Researcher: The surface this binder covers is a largely helical patch, edged by loops, on endonuclease YncB, a thermonuclease-family protein from Hyphomicrobiales.

The target is: MPQRWLLDVAFRSLIAAAAAITATPAVAEDIVGRVSVVDGDTLEIHGTRVRLWGIDAPESTQLCRGDDSLQYRCGTKAANNLDAFIARRPVTCIPVSLDQYGRIVATCSVDGADLGEWLVRRGLALDWPQYSKRKYSAAQREAEHAQRGMWEGSYVEPWRYRICIRLGGSPGVCSDDTNAHP

The starting minibinder is: QFRRNGLSDDEAIEQLRRYLRDRNGGRDFSDAFIALYRRFIEAGFSPEELLRLYDSADDDEIEAFFRRLRRRQQ

The predicted pose of the binder on its target:
Amino acid sequence: MPQRWLLDVAFRSLIAAAAAITATPAVAEDIVGRVSVVDGDTLEIHGTRVRLWGIDAPESTQLCRGDDSLQYRCGTKAANNLDAFIARRPVTCIPVSLDQYGRIVATCSVDGADLGEWLVRRGLALDWPQYSKRKYSAAQREAEHAQRGMWEGSYVEPWRYRICIRLGGSPGVCSDDTNAHP
Amino acid sequence: QFRRNGLSDDEAIEQLRRYLRDRNGGRDFSDAFIALYRRFIEAGFSPEELLRLYDSADDDEIEAFFRRLRRRQQ
């Protein structure tokens, strides 16, 4: 009966197509497209959140002090400056890992410019040495010497800000409350 | 009853304040800031453990501290 032969061909074709669909490399594929800037170190591409690898930007509620000692929203400033730099150009993100919440952690670039390096060089984010192996330390030294962004005044490291907020502090107590860099 | 190196909670808070002053160029942190660490002291964390928390930039290590806090409060 020819139907048994037709079923075998159909199964092989479906298996081959499924195998081609499920044939994934050990490394996630690059993500390319237009982005929305969620905050100073987080992008959204095709409905997926991407955390910029190796850097830490001030949180959206975080305050810094300018050279006039007045507080300003440094997290918002970082996000707005990143958005303006991207200028609707396509962003390329190369996945590095997943965080404990399943969020993609990636190095991202626009027109060949590393977004993490750009943020750090502008004083809009910090090199995060626990994760970056000091990759952005030279860009950070440049921003500090040129007194750019957060280096114009004083700030609390974003990881310390997050601890303080989680302990029940307010943005004011947790932002530059006499614990600024000397 | 286990005590942190024989320190009362108030003594442990003051020891932490001294440690953090050293991290802050000799300037004291506000009482409001220091008081945020009281939950850890009451749960039996030592000033030395809390100094490691303050020095940490590792989100996984920070999460581990908060998990230990929850366990000690049960």

Modeller: All structures and binding effects here are computed predictions, with no experimental measurement behind them. The patch mixes hydrophobic side chains with arginines. Every target residue we discuss is numbered 100 or above, and lower numbers belong to the binder, whose starting sequence is our initial baseline.

Researcher: The first candidate combines L36R, D60F and E63G. Leu36 rests on the target's Leu167, Gly168 and Gly169, Asp60 grazes Gln100 and Tyr131, and Glu63 forms a salt bridge with Arg166. What happens?

Modeller: It ranks worse. Arg36 lies against Cys164, Leu167 and Gly169, and Phe60 meets Gln100, but Gly63 cannot keep the salt bridge. That loss may matter, though the changes aren't separated.

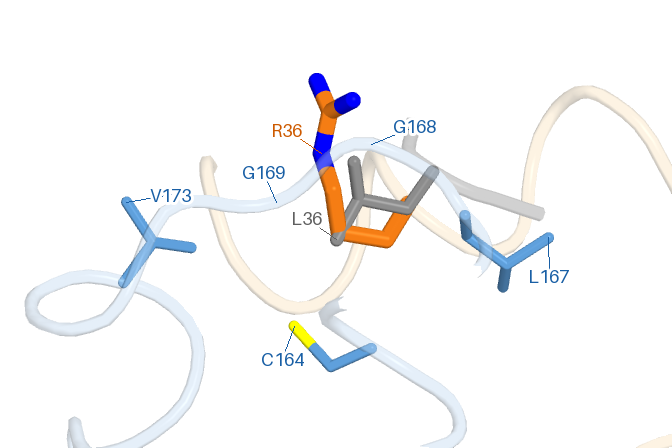
L36R beside Cys164, Leu167 and Gly169, with the old side chain gray, the new one orange and target residues blue. These views use one predicted model apiece and draw its polar contacts as dashes; some don't hold up in repeat predictions, and the text doesn't count them.

Researcher: What about D28R, A57D and F66L? Asp28 skims Thr178, Ala57 has a backbone hydrogen bond to Trp128 and touches Trp159, and Phe66 covers Arg166 and Leu167.

Modeller: Predicted binding is greatly reduced. Arg28 stays peripheral, Leu66 hardly reaches its partners, and Asp59 loses its backbone hydrogen bond to Tyr131. Asp57 still bonds to Trp128, but a charge between tryptophans may be costly.

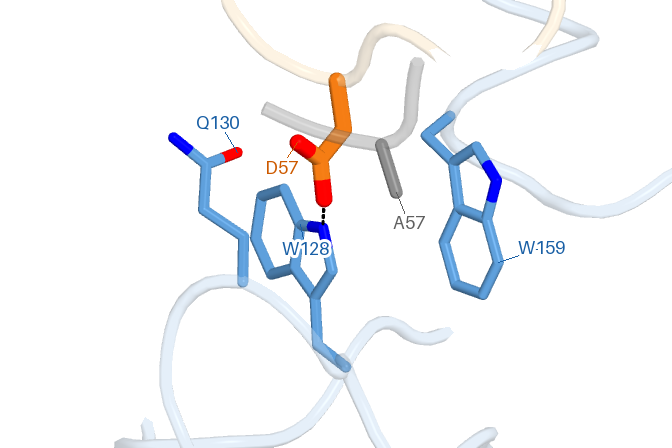
A57D with Trp128, Gln130 and Trp159.

Researcher: Take N24Y, A57V and I62W. Asn24 brushes Thr178 and Asn179, Ala57 sits by the tryptophans, and Ile62 contacts Ile163.

Modeller: This ranks far lower, with no reliable placement on the target. A bulky tryptophan could crowd Ile163, but that is conjecture.

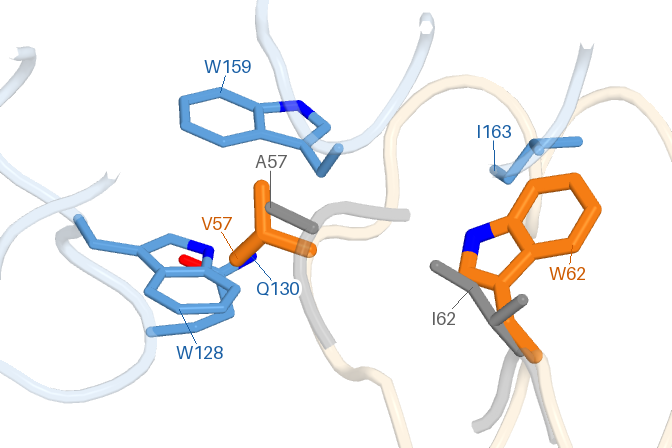
A57V and I62W overlaid on the baseline pose, near Trp128, Trp159 and Ile163.

Researcher: Tyr37 leans on Leu167. How does Y37S fare?

Modeller: It is expected to hurt. Serine scarcely reaches Leu167, and the binder shifts, bringing Phe29 onto Arg160 and Tyr54 onto Ile163 while Leu36 leaves Gly169. The ring probably helps seat the binder.

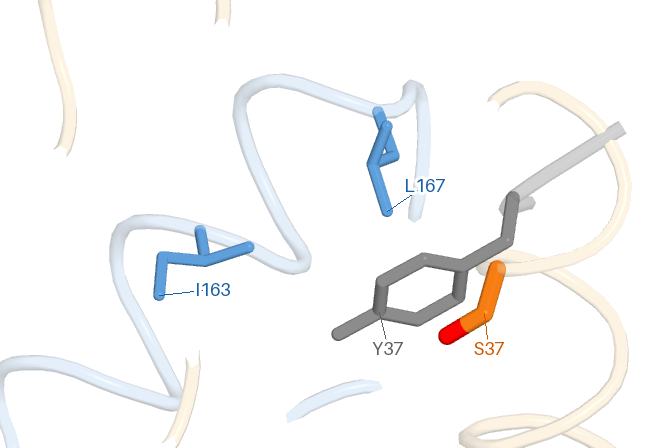
Y37S with Ile163 and Leu167.

Researcher: And F66W alone, where phenylalanine covers Arg166 and Leu167?

Modeller: Predicted binding is essentially unchanged. Tryptophan keeps both partners, suggesting that either ring can do the job.

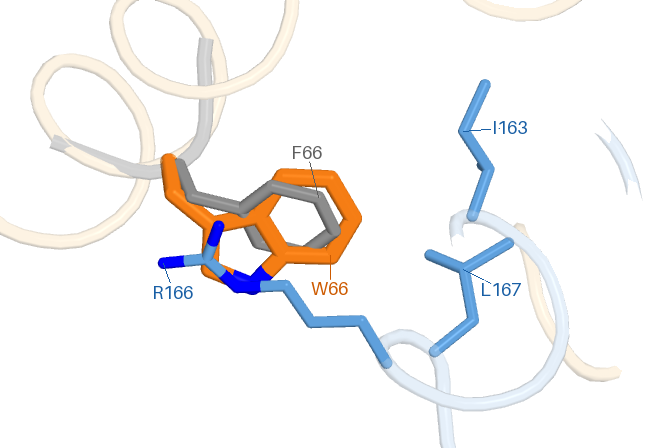
F66W with Ile163, Arg166 and Leu167.

Researcher: What does N24S do to Asn24's faint contact with Thr178 and Asn179?

Modeller: The candidate ranks worse. Ser24 has no lasting contact with the target, though losing so marginal an interaction doesn't really explain the result.

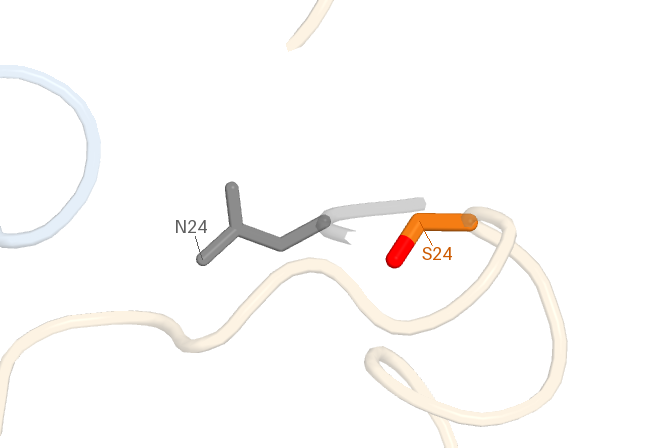
N24S with the old binder overlaid on the new pose, and no target residue close enough to draw.

Researcher: Now F66L by itself, again replacing the ring over Arg166 and Leu167?

Modeller: Predicted binding is reduced. Leucine holds Arg166 but lets go of Leu167. Since tryptophan is tolerated, spanning both seems to take a broad side chain.

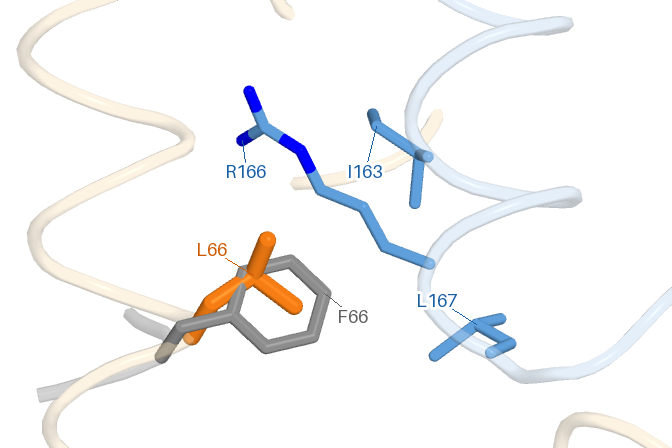
F66L with Ile163, Arg166 and Leu167.

Researcher: Consider F29N, F40L and F66D. Phe29 lightly touches Asp177 and Thr178, Phe40 contacts Leu167, and Phe66 meets Leu167 and Arg166.

Modeller: It ranks far worse, and its position on the target is uncertain. Stripping aromatic cover from Leu167 and putting a charge nearby is a plausible cause, though no single change can be blamed.

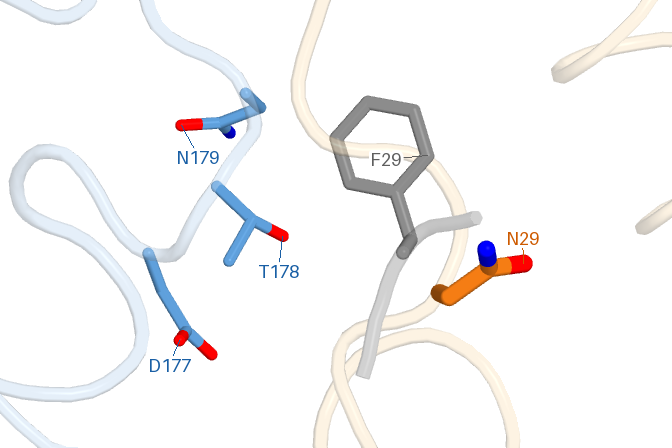
F29N overlaid on the baseline pose, near Asp177, Thr178 and Asn179.

Researcher: Asp59 lies against Trp128, makes a backbone hydrogen bond to Tyr131 and pairs with Arg162. What of D59E?

Modeller: That ranks better and joins the baseline. Glu59 keeps all those interactions, while Asp58 loses its hydrogen bond to Tyr131. The longer acid may reach Arg162 more comfortably, but the contacts alone don't explain the gain.

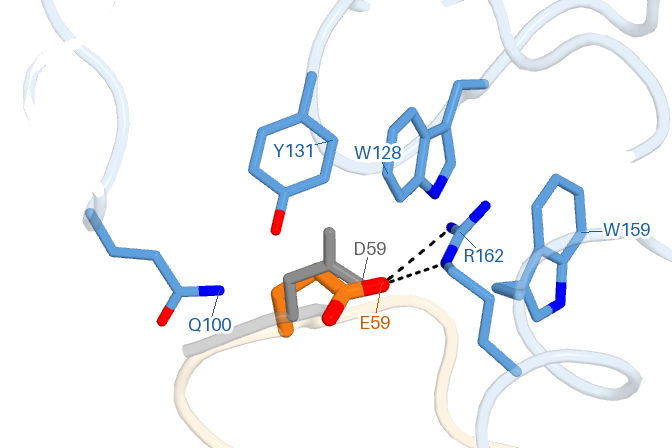
D59E with Trp128, Tyr131, Trp159 and Arg162.

Researcher: Next come L36T, D55E and E63Y. In this baseline Leu36 contacts Leu167 and Gly169, Asp55 only grazes Arg160, and Glu63 pairs with Arg166.

Modeller: Together they are expected to hurt. Thr36 touches Cys164 and Leu167, Glu55 remains marginal, and Asp58 loses a hydrogen bond to Gln130. Tyr63 merely brushes Gln100 and Arg166, so the missing salt bridge is again a suspect.

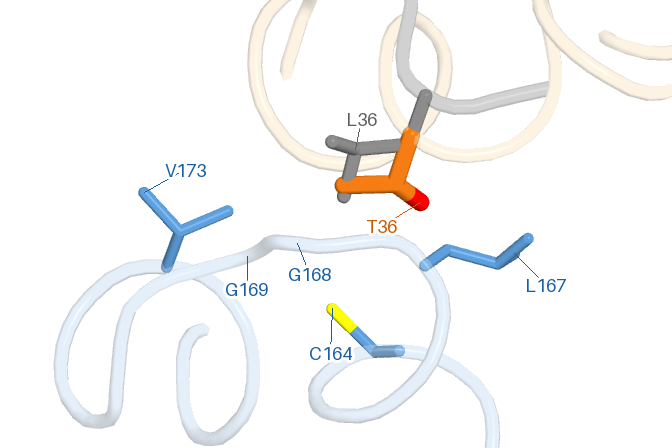
L36T with Cys164, Leu167 and Gly169.

Researcher: How about L36A, L53A and Y54I? Leu36 sits on Leu167 and Gly169, Leu53 on Ile163, and Tyr54 on Arg160, with a backbone hydrogen bond to it.

Modeller: The candidate ranks much lower. Ala36 retains only Leu167, Ala53 loses touch with the target, and Ile54 meets Arg160 without the hydrogen bond. The binder moves, putting Phe29 and Phe33 on Val156 and Arg23 near the like-charged Arg160. The smaller side chains probably leave it poorly anchored.

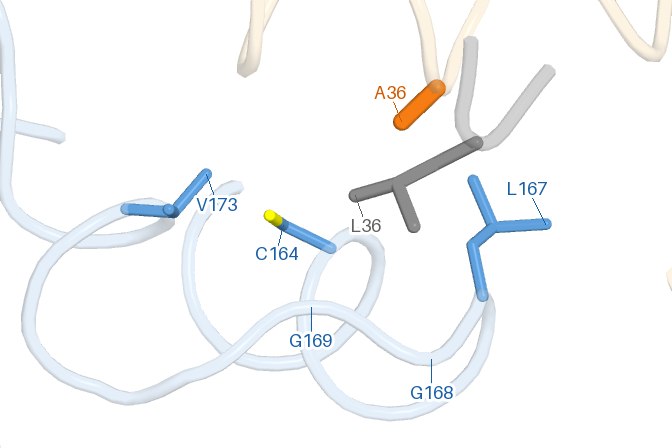
L36A with Cys164, Leu167 and Gly169.

Researcher: And Y54I with D60L and E63F? Tyr54 holds Arg160, Asp60 skims Gln100 and Tyr131, and Glu63 pairs with Arg166.

Modeller: Predicted binding is sharply reduced, and no dependable pose emerges. Replacing the partners of both arginines with purely hydrophobic residues may be responsible.

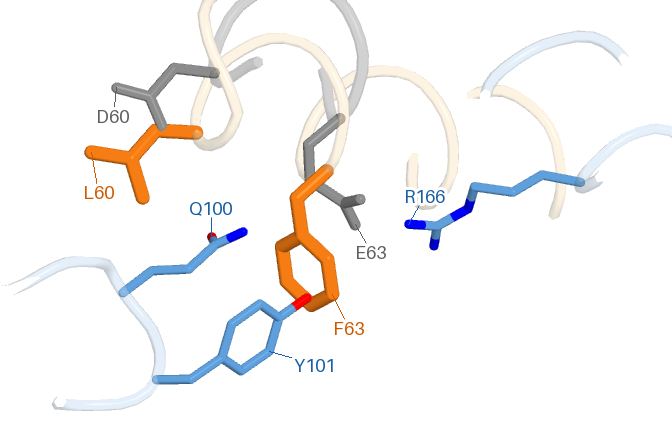
E63F and D60L with Gln100, Tyr101 and Arg166.

Researcher: What about F33Y, F40P and A57M? Phe33 rests on Cys164 and Val173, Phe40 on Leu167, and Ala57 touches Trp159 while its backbone bonds to Trp128.

Modeller: This ranks far higher, and all three enter the baseline. Tyr33 and Pro40 keep their predecessors' partners, while Phe66 gives up a contact with Ile163. Met57 keeps alanine's interactions and adds Pro129. A flexible, nonpolar chain may suit that spot better than aspartate or branched valine, but none is tested alone, and the credit belongs to the set.

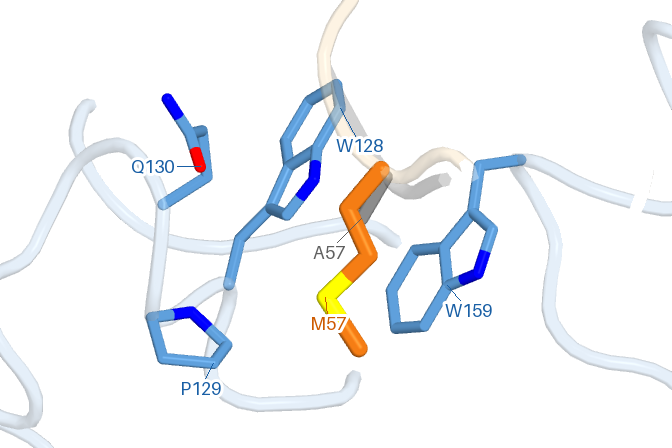
A57M with Trp128, Pro129 and Trp159.

Researcher: Asp55 is just within reach of Arg160. Does D55N matter?

Modeller: It ranks about level, so Asp55 stays. Asparagine touches Arg160 just as lightly, suggesting that the charge contributes little in this baseline.

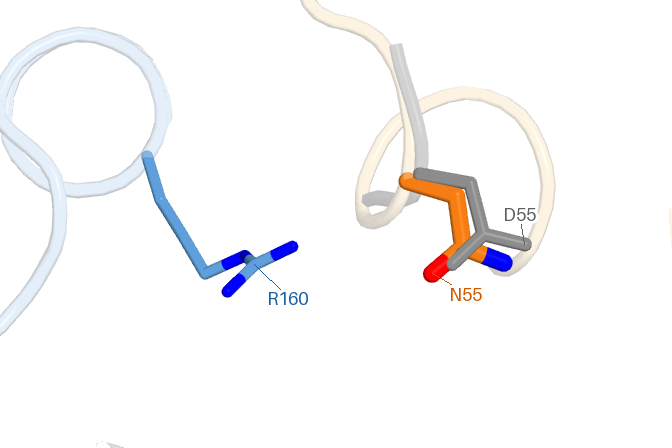
D55N with Arg160.

Researcher: Phe29 now rests on Thr178. What follows from F29V?

Modeller: Predicted binding is practically unchanged, and Phe29 stays. Valine makes no persistent contact, so this edge interaction looks dispensable.

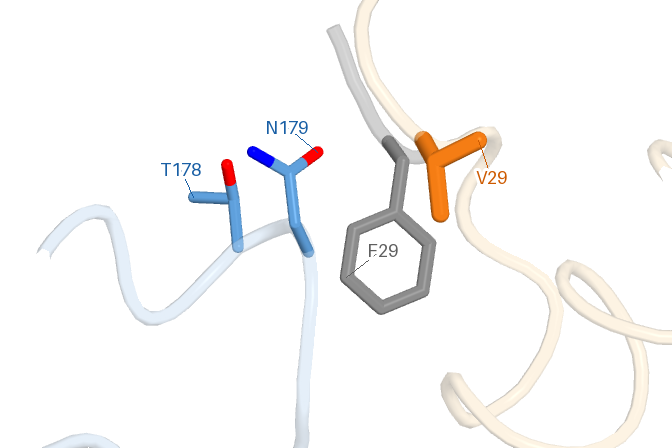
F29V with Thr178 and Asn179.

Researcher: Which design comes out best overall?

Modeller: The one carrying F33Y, F40P, A57M and D59E. It ranks far better than the start, with a confidently predicted interface.

Its sequence is: QFRRNGLSDDEAIEQLRRYLRDRNGGRDFSDAYIALYRRPIEAGFSPEELLRLYDSMDEDEIEAFFRRLRRRQQ

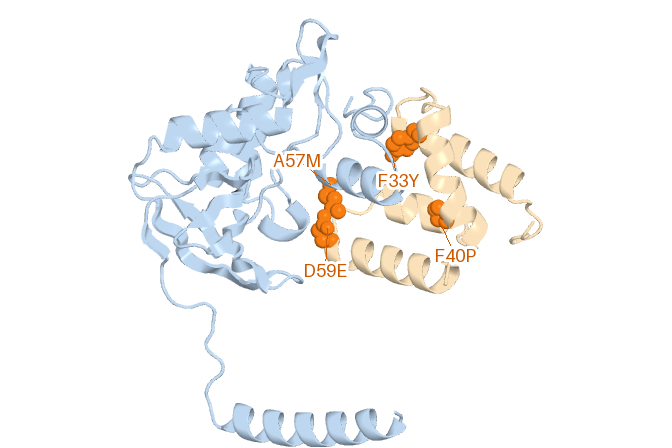
The final complex, with the target pale blue, the binder pale orange and side chains that differ from the start as orange spheres.

Researcher: So what does this target want from a binder?

Modeller: The predictions favor hydrophobic cover around the target's Leu167, Ile163 and Cys164. Single changes support rings at binder positions 37 and 66, with Tyr33, Leu36, Pro40, Leu53 and Ile62 completing the surface. Beside the tryptophans they favor Met57, judged only together with Tyr33 and Pro40.

For the arginines, they favor Glu59 at Arg162 and, on evidence from combined changes, Glu63 at Arg166 and Tyr54 against Arg160. Positions 29 and 55 look more tolerant. The predictions argue against serine at 24, shrinking the rings at 37 and 66 and, less directly, trimming the other hydrophobic contacts or giving up the acid at 63.